Reading the interface of a minibinder against orotate phosphoribosyltransferase

The starting design is an 89-residue minibinder that rests a loop and two helices against orotate phosphoribosyltransferase from Cryptococcus neoformans var. grubii serotype A. All structures and changes in binding here are computed, not measured.

Target sequence: MSSQALDSAKIAFIEAAIEHGVLLFGNFTLKSGRQSPYFFNAGLLYSSSLLSTTAQAYAKVLSSSRIPDFDVLFGPAYKGISLAAVSAVSLYQQTGKDIGYCYNRKEKKDHGEGGTMVGAPLKGRIVIIDDVLTSGKAIREAIDILKASPEAKLVGIVQLVDRQEKGQSGSGKSTVQEVEEEFGVPVEPIIGLDDIVKYLESSGKWEKELQEVRKYRAEYGVQRS

Starting design: MSKKKYYFGTGRSAEELLKQFASLIKREIEEVGKEHPNYKKLKANLFNFAIYLLGYLTYEELRAIIREYFGDELLEDFDKAVEEFRRKQ

Structure prediction before any mutation:
């Protein structure tokens, strides 16, 4: 598991994230109050080069054996919209698979219930694409939209990063693990904490940061099953 | 002139990264306001990242960037944070 070499798509994404300030090392206070040696700021995913690298990494995850074959990529508003679009294009470029993509509007329903969907019909096997599953609230809202569509079946979720750490629920599980158990589908990240550790180990020039991230993992980490 | 270094081979300077982070923190502070519980966390994250960059930027360069984005208002707090960091060495 942790002994596998880090693939080139993950390396490219980590390096781009560091370069653009999306992944920072240091000493950070998370919204939970927890002290972390690293910080992800997905709000900085807005340059064409970074979006291209991110989309290529998502496409690799979407085409992996861990994600079932699917028909439609659903990007919940607002951040999921662009991620779904660019990742669908990258998946087609990498594999030739021609999937649909869709998103929802966030405004209150005043004409029909179940939300207004834009793009491909919400039909068949659906994968949700999102950036972060910090609390699970946003993903559960997206799943509720799918439940209102009897022709749609959720088959997987892809996300930007899995911090692979104990959540706030007291269960000893990560938010990703809780979502996987609750909905019975894979939740696959572009990268996890273990990938960050492997990157730092292989680089040979992040020794202080590696030591702090390893200490953090020992204290808060969970194993990905 | 100040010492500018790339952040461990990224092709971006520590100055550029701190300015980008400061801009983000400034926007978030403006959104929540100084009375919000997150204000202290946002300020601490700014100061801790700036202090982390002392290996790449001088103290005066850090102060200049903080003043650029936040004015003199946060400089006293930043100086206290640096003093506390140095005391823990």
């Amino acid at each position: 598991m942790s002994s596998q070499a880090l693939d080139s798509a993950k390396i490219a994404f980590i390096e781009a994230a560091i370069e653009h300030g999306v992944l920072l090392f240091g000493n950070f206070t998370l919204k939970s109050g927890r002290q972390s040696p690293y910080f992800f700021n997905a709000g900085l995913l807005y340059s064409s080069s970074l979006l291209s690298t991110t989309a290529q990494a998502y496409a690799k995850v979407l085409s992996s054996s861990r994600i079932p074959d699917f028909d439609v990529l659903f990007g919940p508003a607002y951040k999921g919209i662009s991620l779904a679009a660019v990742s669908a294009v990258s998946l087609y470029q990498q594999t030739g698979k021609d999937i649909g993509y869709c998103y929802n509007r966030k405004e209150k329903k005043d004409h029909g219930e179940g939300g207004t969907m834009v793009g491909a019909p919400l039909k068949g096997r659906i994968v949700i694409i999102d950036d972060v599953l910090t609390s699970g609230k946003a993903i559960r809202e997206a799943i509720d939209i799918l439940k209102a569509s009897p022709e749609a079946k959720l088959v997987g979720i892809v996300q930007l990063v899995d911090r692979q750490e104990k959540g706030q629920s007291g269960s000893g599980k990560s938010t990703v693990q809780e979502v996987e158990e609750e909905f019975g589908v894979p939740v696959e990240p572009i990268i996890g904490l273990d990938d960050i550790v492997k990157y730092l180990e292989s680089s040979g020039k992040w020794e202080k940061e590696l030591q702090e991230v390893r200490k953090y993992r020992a204290e808060y980490g969970v194993q990905r099953s | 002139m100040s010492k500018k270094k790339y952040y461990f081979g990224t092709g971006r300077s520590a100055e550029e990264l701190l300015k980008q982070f400061a801009s983000l923190i400034k926007r978030e502070i403006e959104e929540v306001g100084k009375e919000h519980p997150n204000y202290k966390k946002l300020k601490a994250n700014l100061f801790n990242f700036a202090i982390y960059l002392l290996g790449y930027l001088t103290y005066e360069e850090l102060r200049a960037i903080i003043r650029e984005y936040f004015g003199d208002e946060l400089l006293e707090d930043f100086d206290k944070a640096v003093e506390e960091f140095r005391r823990k060495q």

In the binder's loop, Y7 touches target I18, F8 touches target W206, and T10 and R12 meet target E19. From the first helix, Q20 reaches target H20 and L44, F21 lies against target L24 and F39, and the binder's own L24 meets target N41. The second helix lays K41, N45, N48, F49 and Y52 along the target's strands and loops from L24 to K31, with Y52 also reaching target E209.

Problem: The first trial is K41→R/F49→K. Binder K41 touches target T29 and hydrogen-bonds to the backbone of K31, while F49 rests on target L24 and F28. What is the predicted consequence for binding?

Solution: Reduced binding, with no reliable placement on the target. Putting a charged lysine against hydrophobic side chains is a plausible cause, but the two substitutions cannot be judged separately.

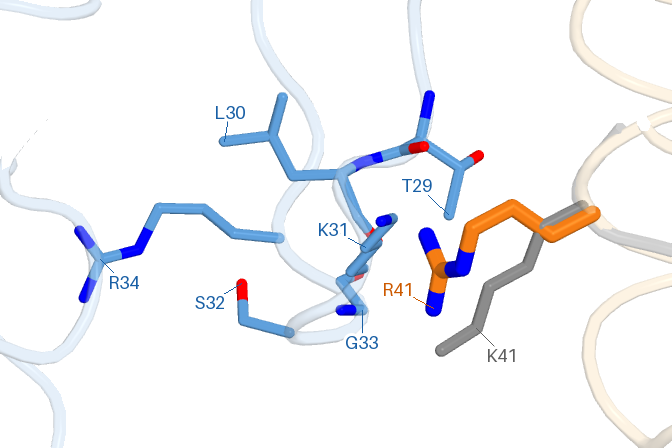
K41→R laid onto the earlier pose, with the old side chain gray, the new one orange and target residues, including T29 and K31, blue. Throughout, dashed lines are the polar contacts of just the one model drawn; some don't hold up in repeat predictions, and the text doesn't count them.

Problem: Binder T10 and R12 both lean on target E19, and R12 hydrogen-bonds to its backbone. Does T10→N/R12→S raise predicted binding?

Solution: It doesn't; it lowers it, and the pose is uncertain. Serine lacks arginine's reach and positive charge, which may matter beside a glutamate, though the asparagine could also contribute.

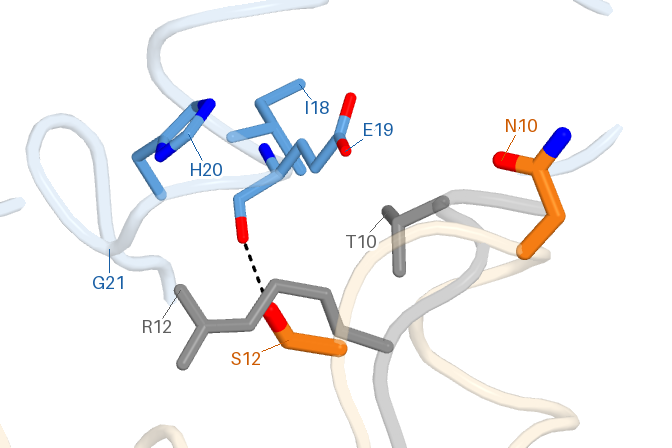
T10→N/R12→S beside target I18, E19, H20 and G21.

Problem: R12→H changes only the arginine that bonds to the backbone of target E19. Would it be expected to tighten or loosen the grip?

Solution: Loosen it. No dependable pose emerges, but histidine, like serine, is shorter than arginine and mostly uncharged, suggesting that this spot prefers a long, positive side chain.

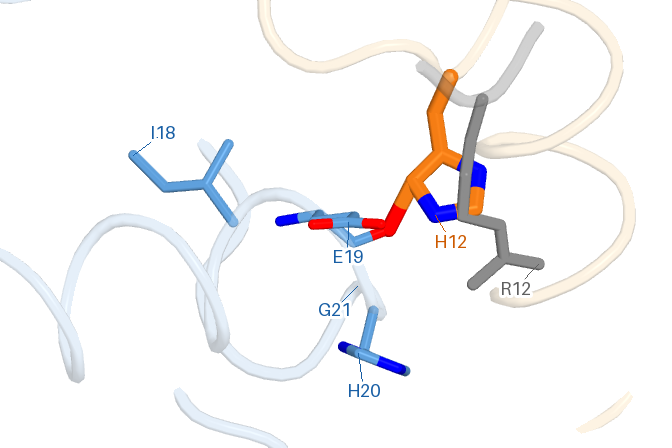
R12→H near target E19 and H20.

Problem: In the first helix, binder Q20 hydrogen-bonds to the backbone of target H20 and touches L44. How does Q20→L affect modelled binding?

Solution: It enhances binding, and this variant becomes the best design so far. The leucine gives up the hydrogen bond and only grazes target H20, L44 and Y46, so the contacts do not explain the gain. Leucine's preference for helices may help.

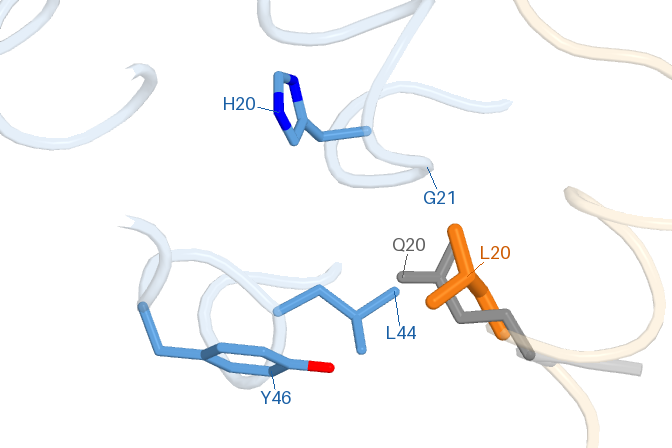
Q20→L with target H20, L44 and Y46.

Problem: With L20 carried forward, the next trial is N45→Q/Y52→R. Binder N45 touches target F28 and T29 and bonds to the T29 backbone. Binder Y52 lies against target F25, G26 and E209, hydrogen-bonding to the last. Does the pair raise predicted binding?

Solution: No, it lowers it sharply, leaving the binder without a clear position. Glutamine may overshoot the backbone bond, and arginine may fit poorly where a ring sat. Either could be responsible.

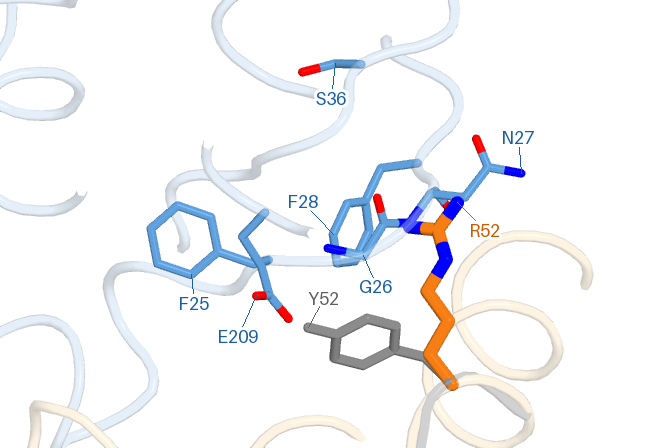
Y52→R laid onto the earlier pose near target F25, G26 and E209.

Problem: In the best design so far, binder F21 nestles among target L24, F28, F39 and N41. Would F21→I tighten or loosen the modelled grip?

Solution: Loosen it greatly. The new contacts cannot be read with confidence. Isoleucine is still hydrophobic, but its short, branched shape probably cannot span this aromatic patch as a phenyl ring does.

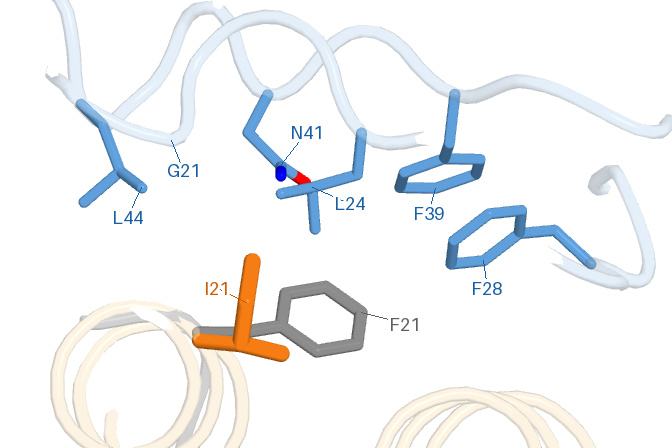
F21→I laid onto the earlier pose among target L24, F28, F39 and N41.

Problem: In the loop, binder F8 lies against target W206 and E209. What is F8→D predicted to do to binding?

Solution: Reduce it greatly, with no trustworthy pose. Aspartate offers little surface to the tryptophan and brings a negative charge near the glutamate, so repulsion is a likely contributor.

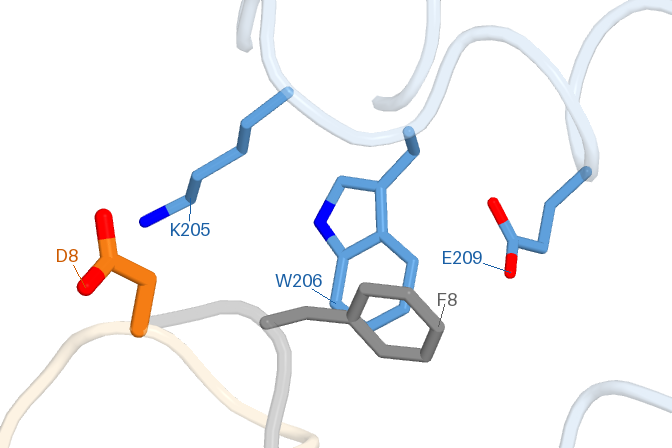
F8→D beside target K205, W206 and E209.

Problem: Binder L24, in the first helix, touches target N41, G43 and L44. Does L24→N raise computed binding?

Solution: It doesn't; binding falls steeply and the placement becomes uncertain. A small polar amide probably cannot supply the packing surface that leucine does, and asparagine is also less comfortable in a helix.

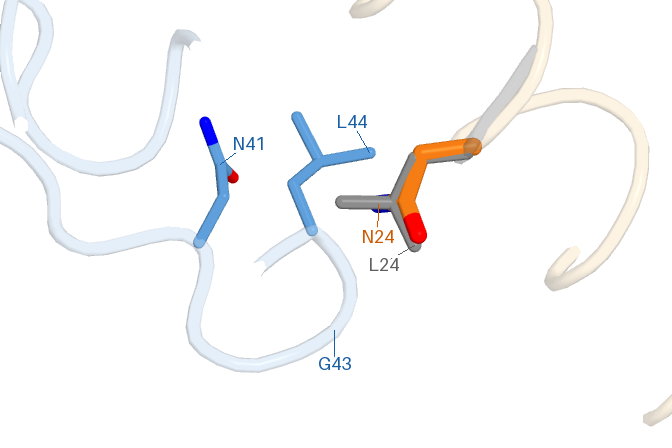
L24→N laid onto the earlier pose near target N41, G43 and L44.

Problem: N45→A changes the binder residue that touches target F28 and T29 and bonds to the T29 backbone. Would the predicted grip tighten or loosen?

Solution: It loosens by a wide margin, and no convincing pose remains. Alanine has no side-chain group to make that hydrogen bond, which suggests that asparagine helps align the second helix with the target strand.

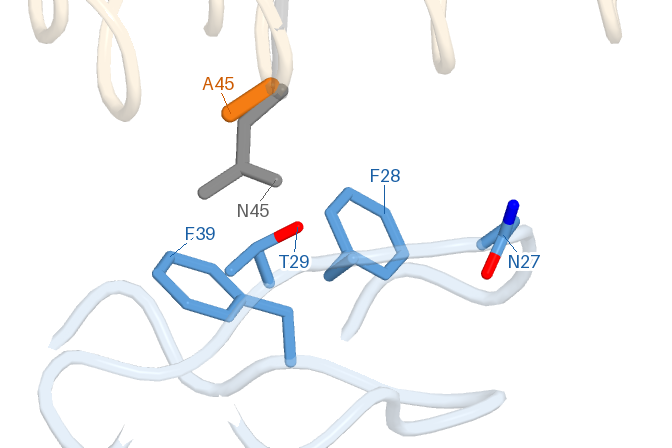
N45→A laid onto the earlier pose beside target F28 and T29.

Problem: Y52→K replaces the binder tyrosine that covers target F25 and G26 and hydrogen-bonds to E209. What is the computed effect?

Solution: Greatly reduced binding, with the pose unresolved. Lysine could in principle pair with target E209, but here charge seems a poor exchange for the ring and its hydroxyl. The earlier trial containing Y52→R is consistent with this.

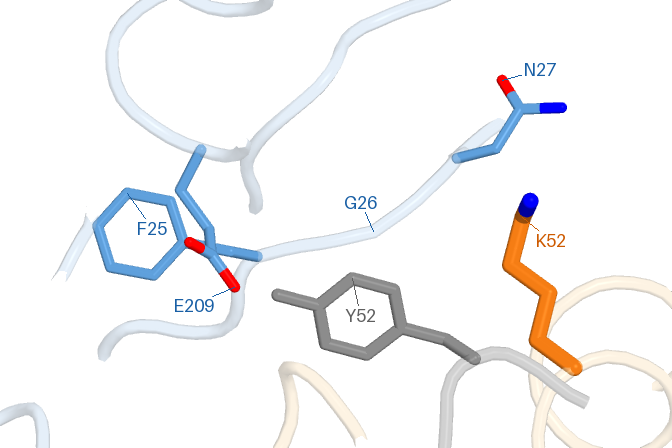
Y52→K with target F25, G26 and E209.

Problem: Binder F49 sits on target L24 and F28, both strand residues. Does F49→I raise predicted binding?

Solution: No, it lowers it substantially, and the binder cannot be placed reliably. As at binder position 21, hydrophobic character alone appears insufficient without the reach and flat face of the ring.

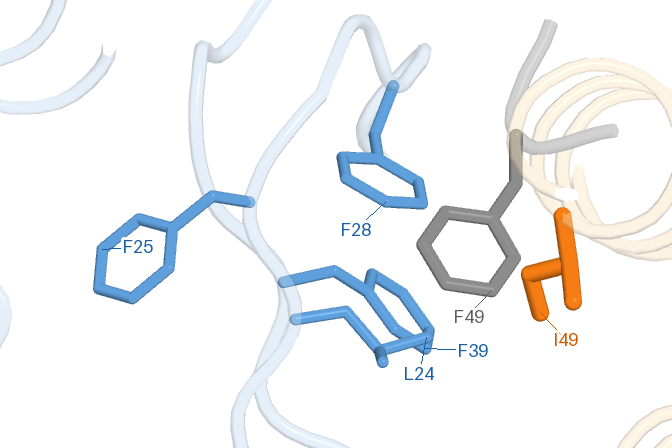
F49→I near target L24, F25, F28 and F39.

Problem: F8→K returns to the binder's loop, where phenylalanine touches target W206 and E209. Would it tighten or loosen the modelled grip?

Solution: Tighten it greatly, so K8 joins L20 in the best design so far. Lysine still lies against target W206, forms a salt bridge with E209, and hydrogen-bonds with K205 through both its backbone and its side chain. Elsewhere, binder N45 loses its packing against target T29. The opposite results for lysine and aspartate point to charge pairing with E209 as a likely reason.

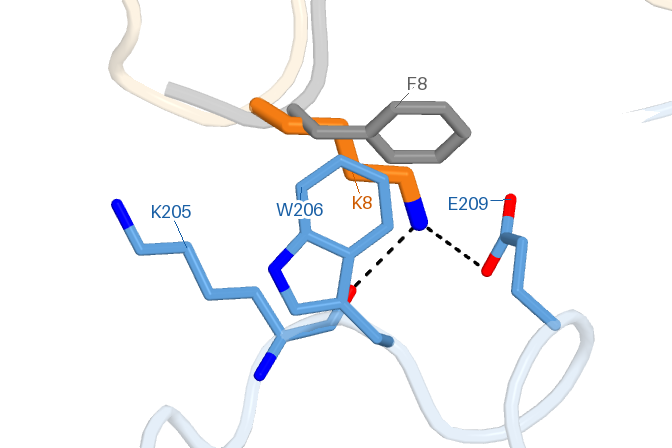
F8→K beside target K205, W206 and E209.

Problem: Y52→H puts a different ring where binder Y52 meets target F25, G26 and E209. What happens to predicted binding?

Solution: It is reduced. Histidine keeps only the contact with target G26, losing F25 and both the packing and the hydrogen bond with E209. The smaller ring is probably too short to bridge these parts of the target.

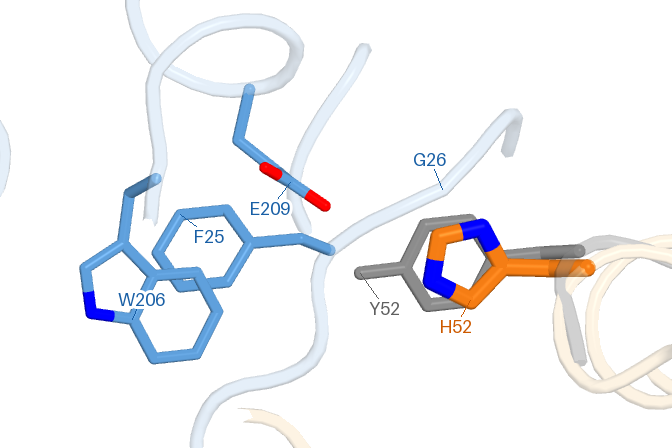
Y52→H with target F25, G26, W206 and E209.

Problem: Binder L24 touches target N41, G43 and L44, while binder K41 touches target T29 and bonds to the K31 backbone. Does L24→Y/K41→M raise computed binding?

Solution: It does, and both substitutions enter the best design so far. Y24 now rests on target F39 and N41, and M41 lies along target T29 and K31 without the hydrogen bond. Binder F21 loses its contact with target N41. Tyrosine may extend the aromatic cluster, and methionine may help by removing a positive charge near target K31, but neither can be credited alone.

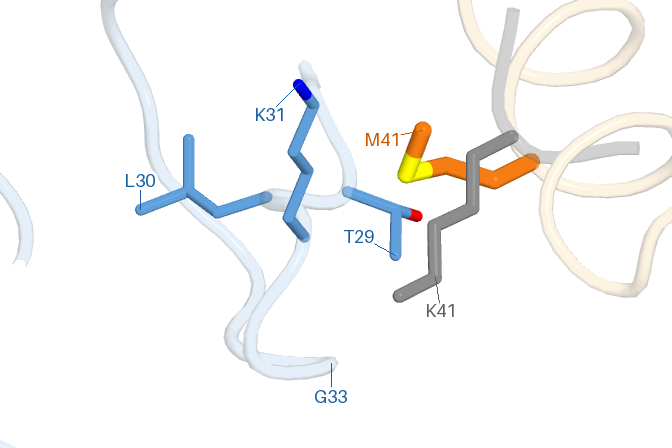
K41→M beside target T29, L30 and K31.

Problem: Binder L20 skims target H20, L44 and Y46, and F49 rests on target L24 and F28. Would L20→E/F49→I be expected to tighten or loosen the grip?

Solution: Loosen it greatly. E20 only brushes target H20 and L44, while I49 keeps target F28 but loses L24. Binder G11 gains a backbone hydrogen bond to target E19, but Y7 leaves target I18 and Y52 stops packing against target E209. The earlier F49→I result makes that substitution a suspect, while the glutamate's share is unknown.

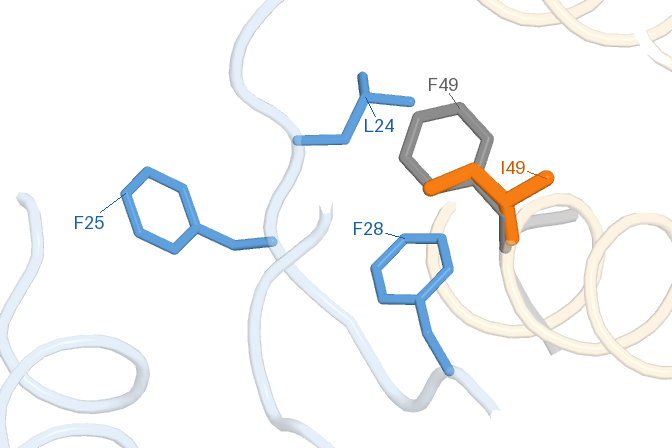
F49→I with target L24, F25 and F28.

Problem: Binder K8 hydrogen-bonds with target K205, touches W206 and forms a salt bridge with E209. What is the modelled consequence of K8→H?

Solution: Reduced binding. Histidine preserves the contacts with target K205 and W206, but meets E209 through a hydrogen bond in place of the salt bridge. This supports the inference that a full positive charge is valuable here.

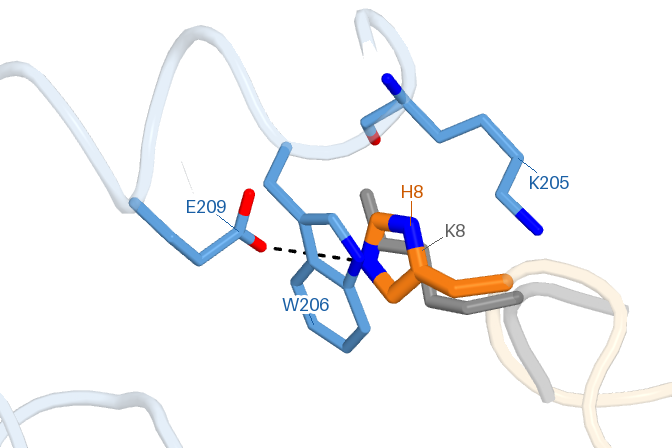
K8→H near target K205, W206 and E209.

Problem: This trial makes F49→I alone in the design carrying K8, L20, Y24 and M41, where F49 still touches target L24 and F28. Does it raise predicted binding in this setting?

Solution: It doesn't; it lowers it sharply. I49 reaches target F28 but not L24. Binder N45 regains packing with target T29, yet Y7 loses target I18 and K8 loses its side-chain bond to the backbone of target K205. Removing the ring may shift the binder enough to disturb its loop.

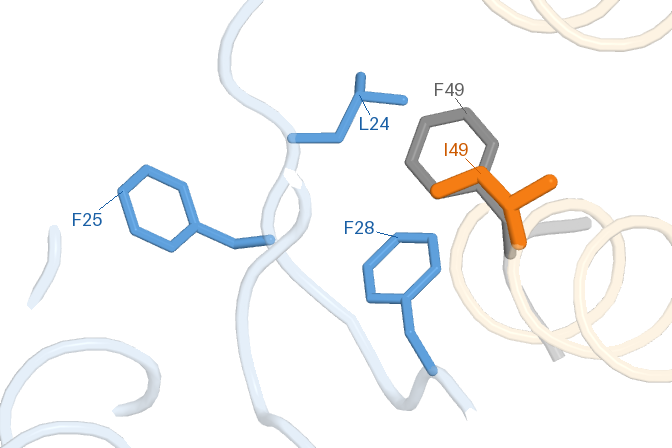
F49→I beside target L24, F25 and F28.

The best design overall carries F8→K/Q20→L/L24→Y/K41→M. It has a confidently modelled interface and is predicted to bind far better than the start.

Final design: MSKKKYYKGTGRSAEELLKLFASYIKREIEEVGKEHPNYKMLKANLFNFAIYLLGYLTYEELRAIIREYFGDELLEDFDKAVEEFRRKQ

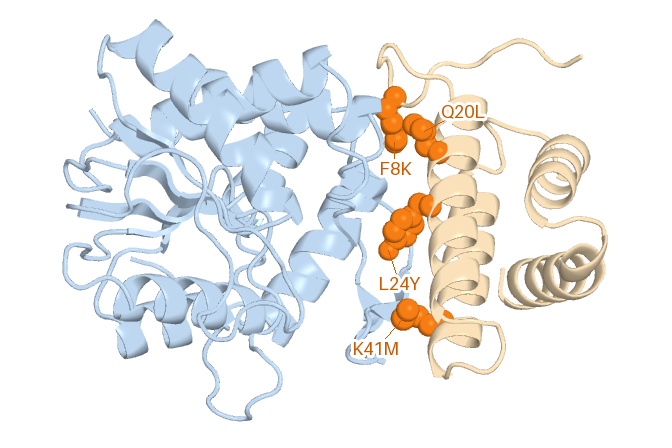
The whole final complex, with the target pale blue, the binder pale orange and the side chains that differ from the start as orange spheres.

Against this target, the predictions favor an aromatic center: binder F21 and F49 over the patch formed by target L24, F28 and F39, with Y52 bridging target F25 and G26 to E209. Around it they favor polar side chains of suitable reach, namely N45 for the backbone of target T29, R12 for target E19, and a positive K8 lying against target W206 and pairing with E209. Leucine is preferred to glutamine at binder position 20 despite little contact, and Y24 and M41 are favored as a pair.

The same predictions argue against isoleucine at binder positions 21 and 49, lysine or histidine at 52, histidine at 12, asparagine at 24, alanine at 45, and a negative charge at 8, next to target E209.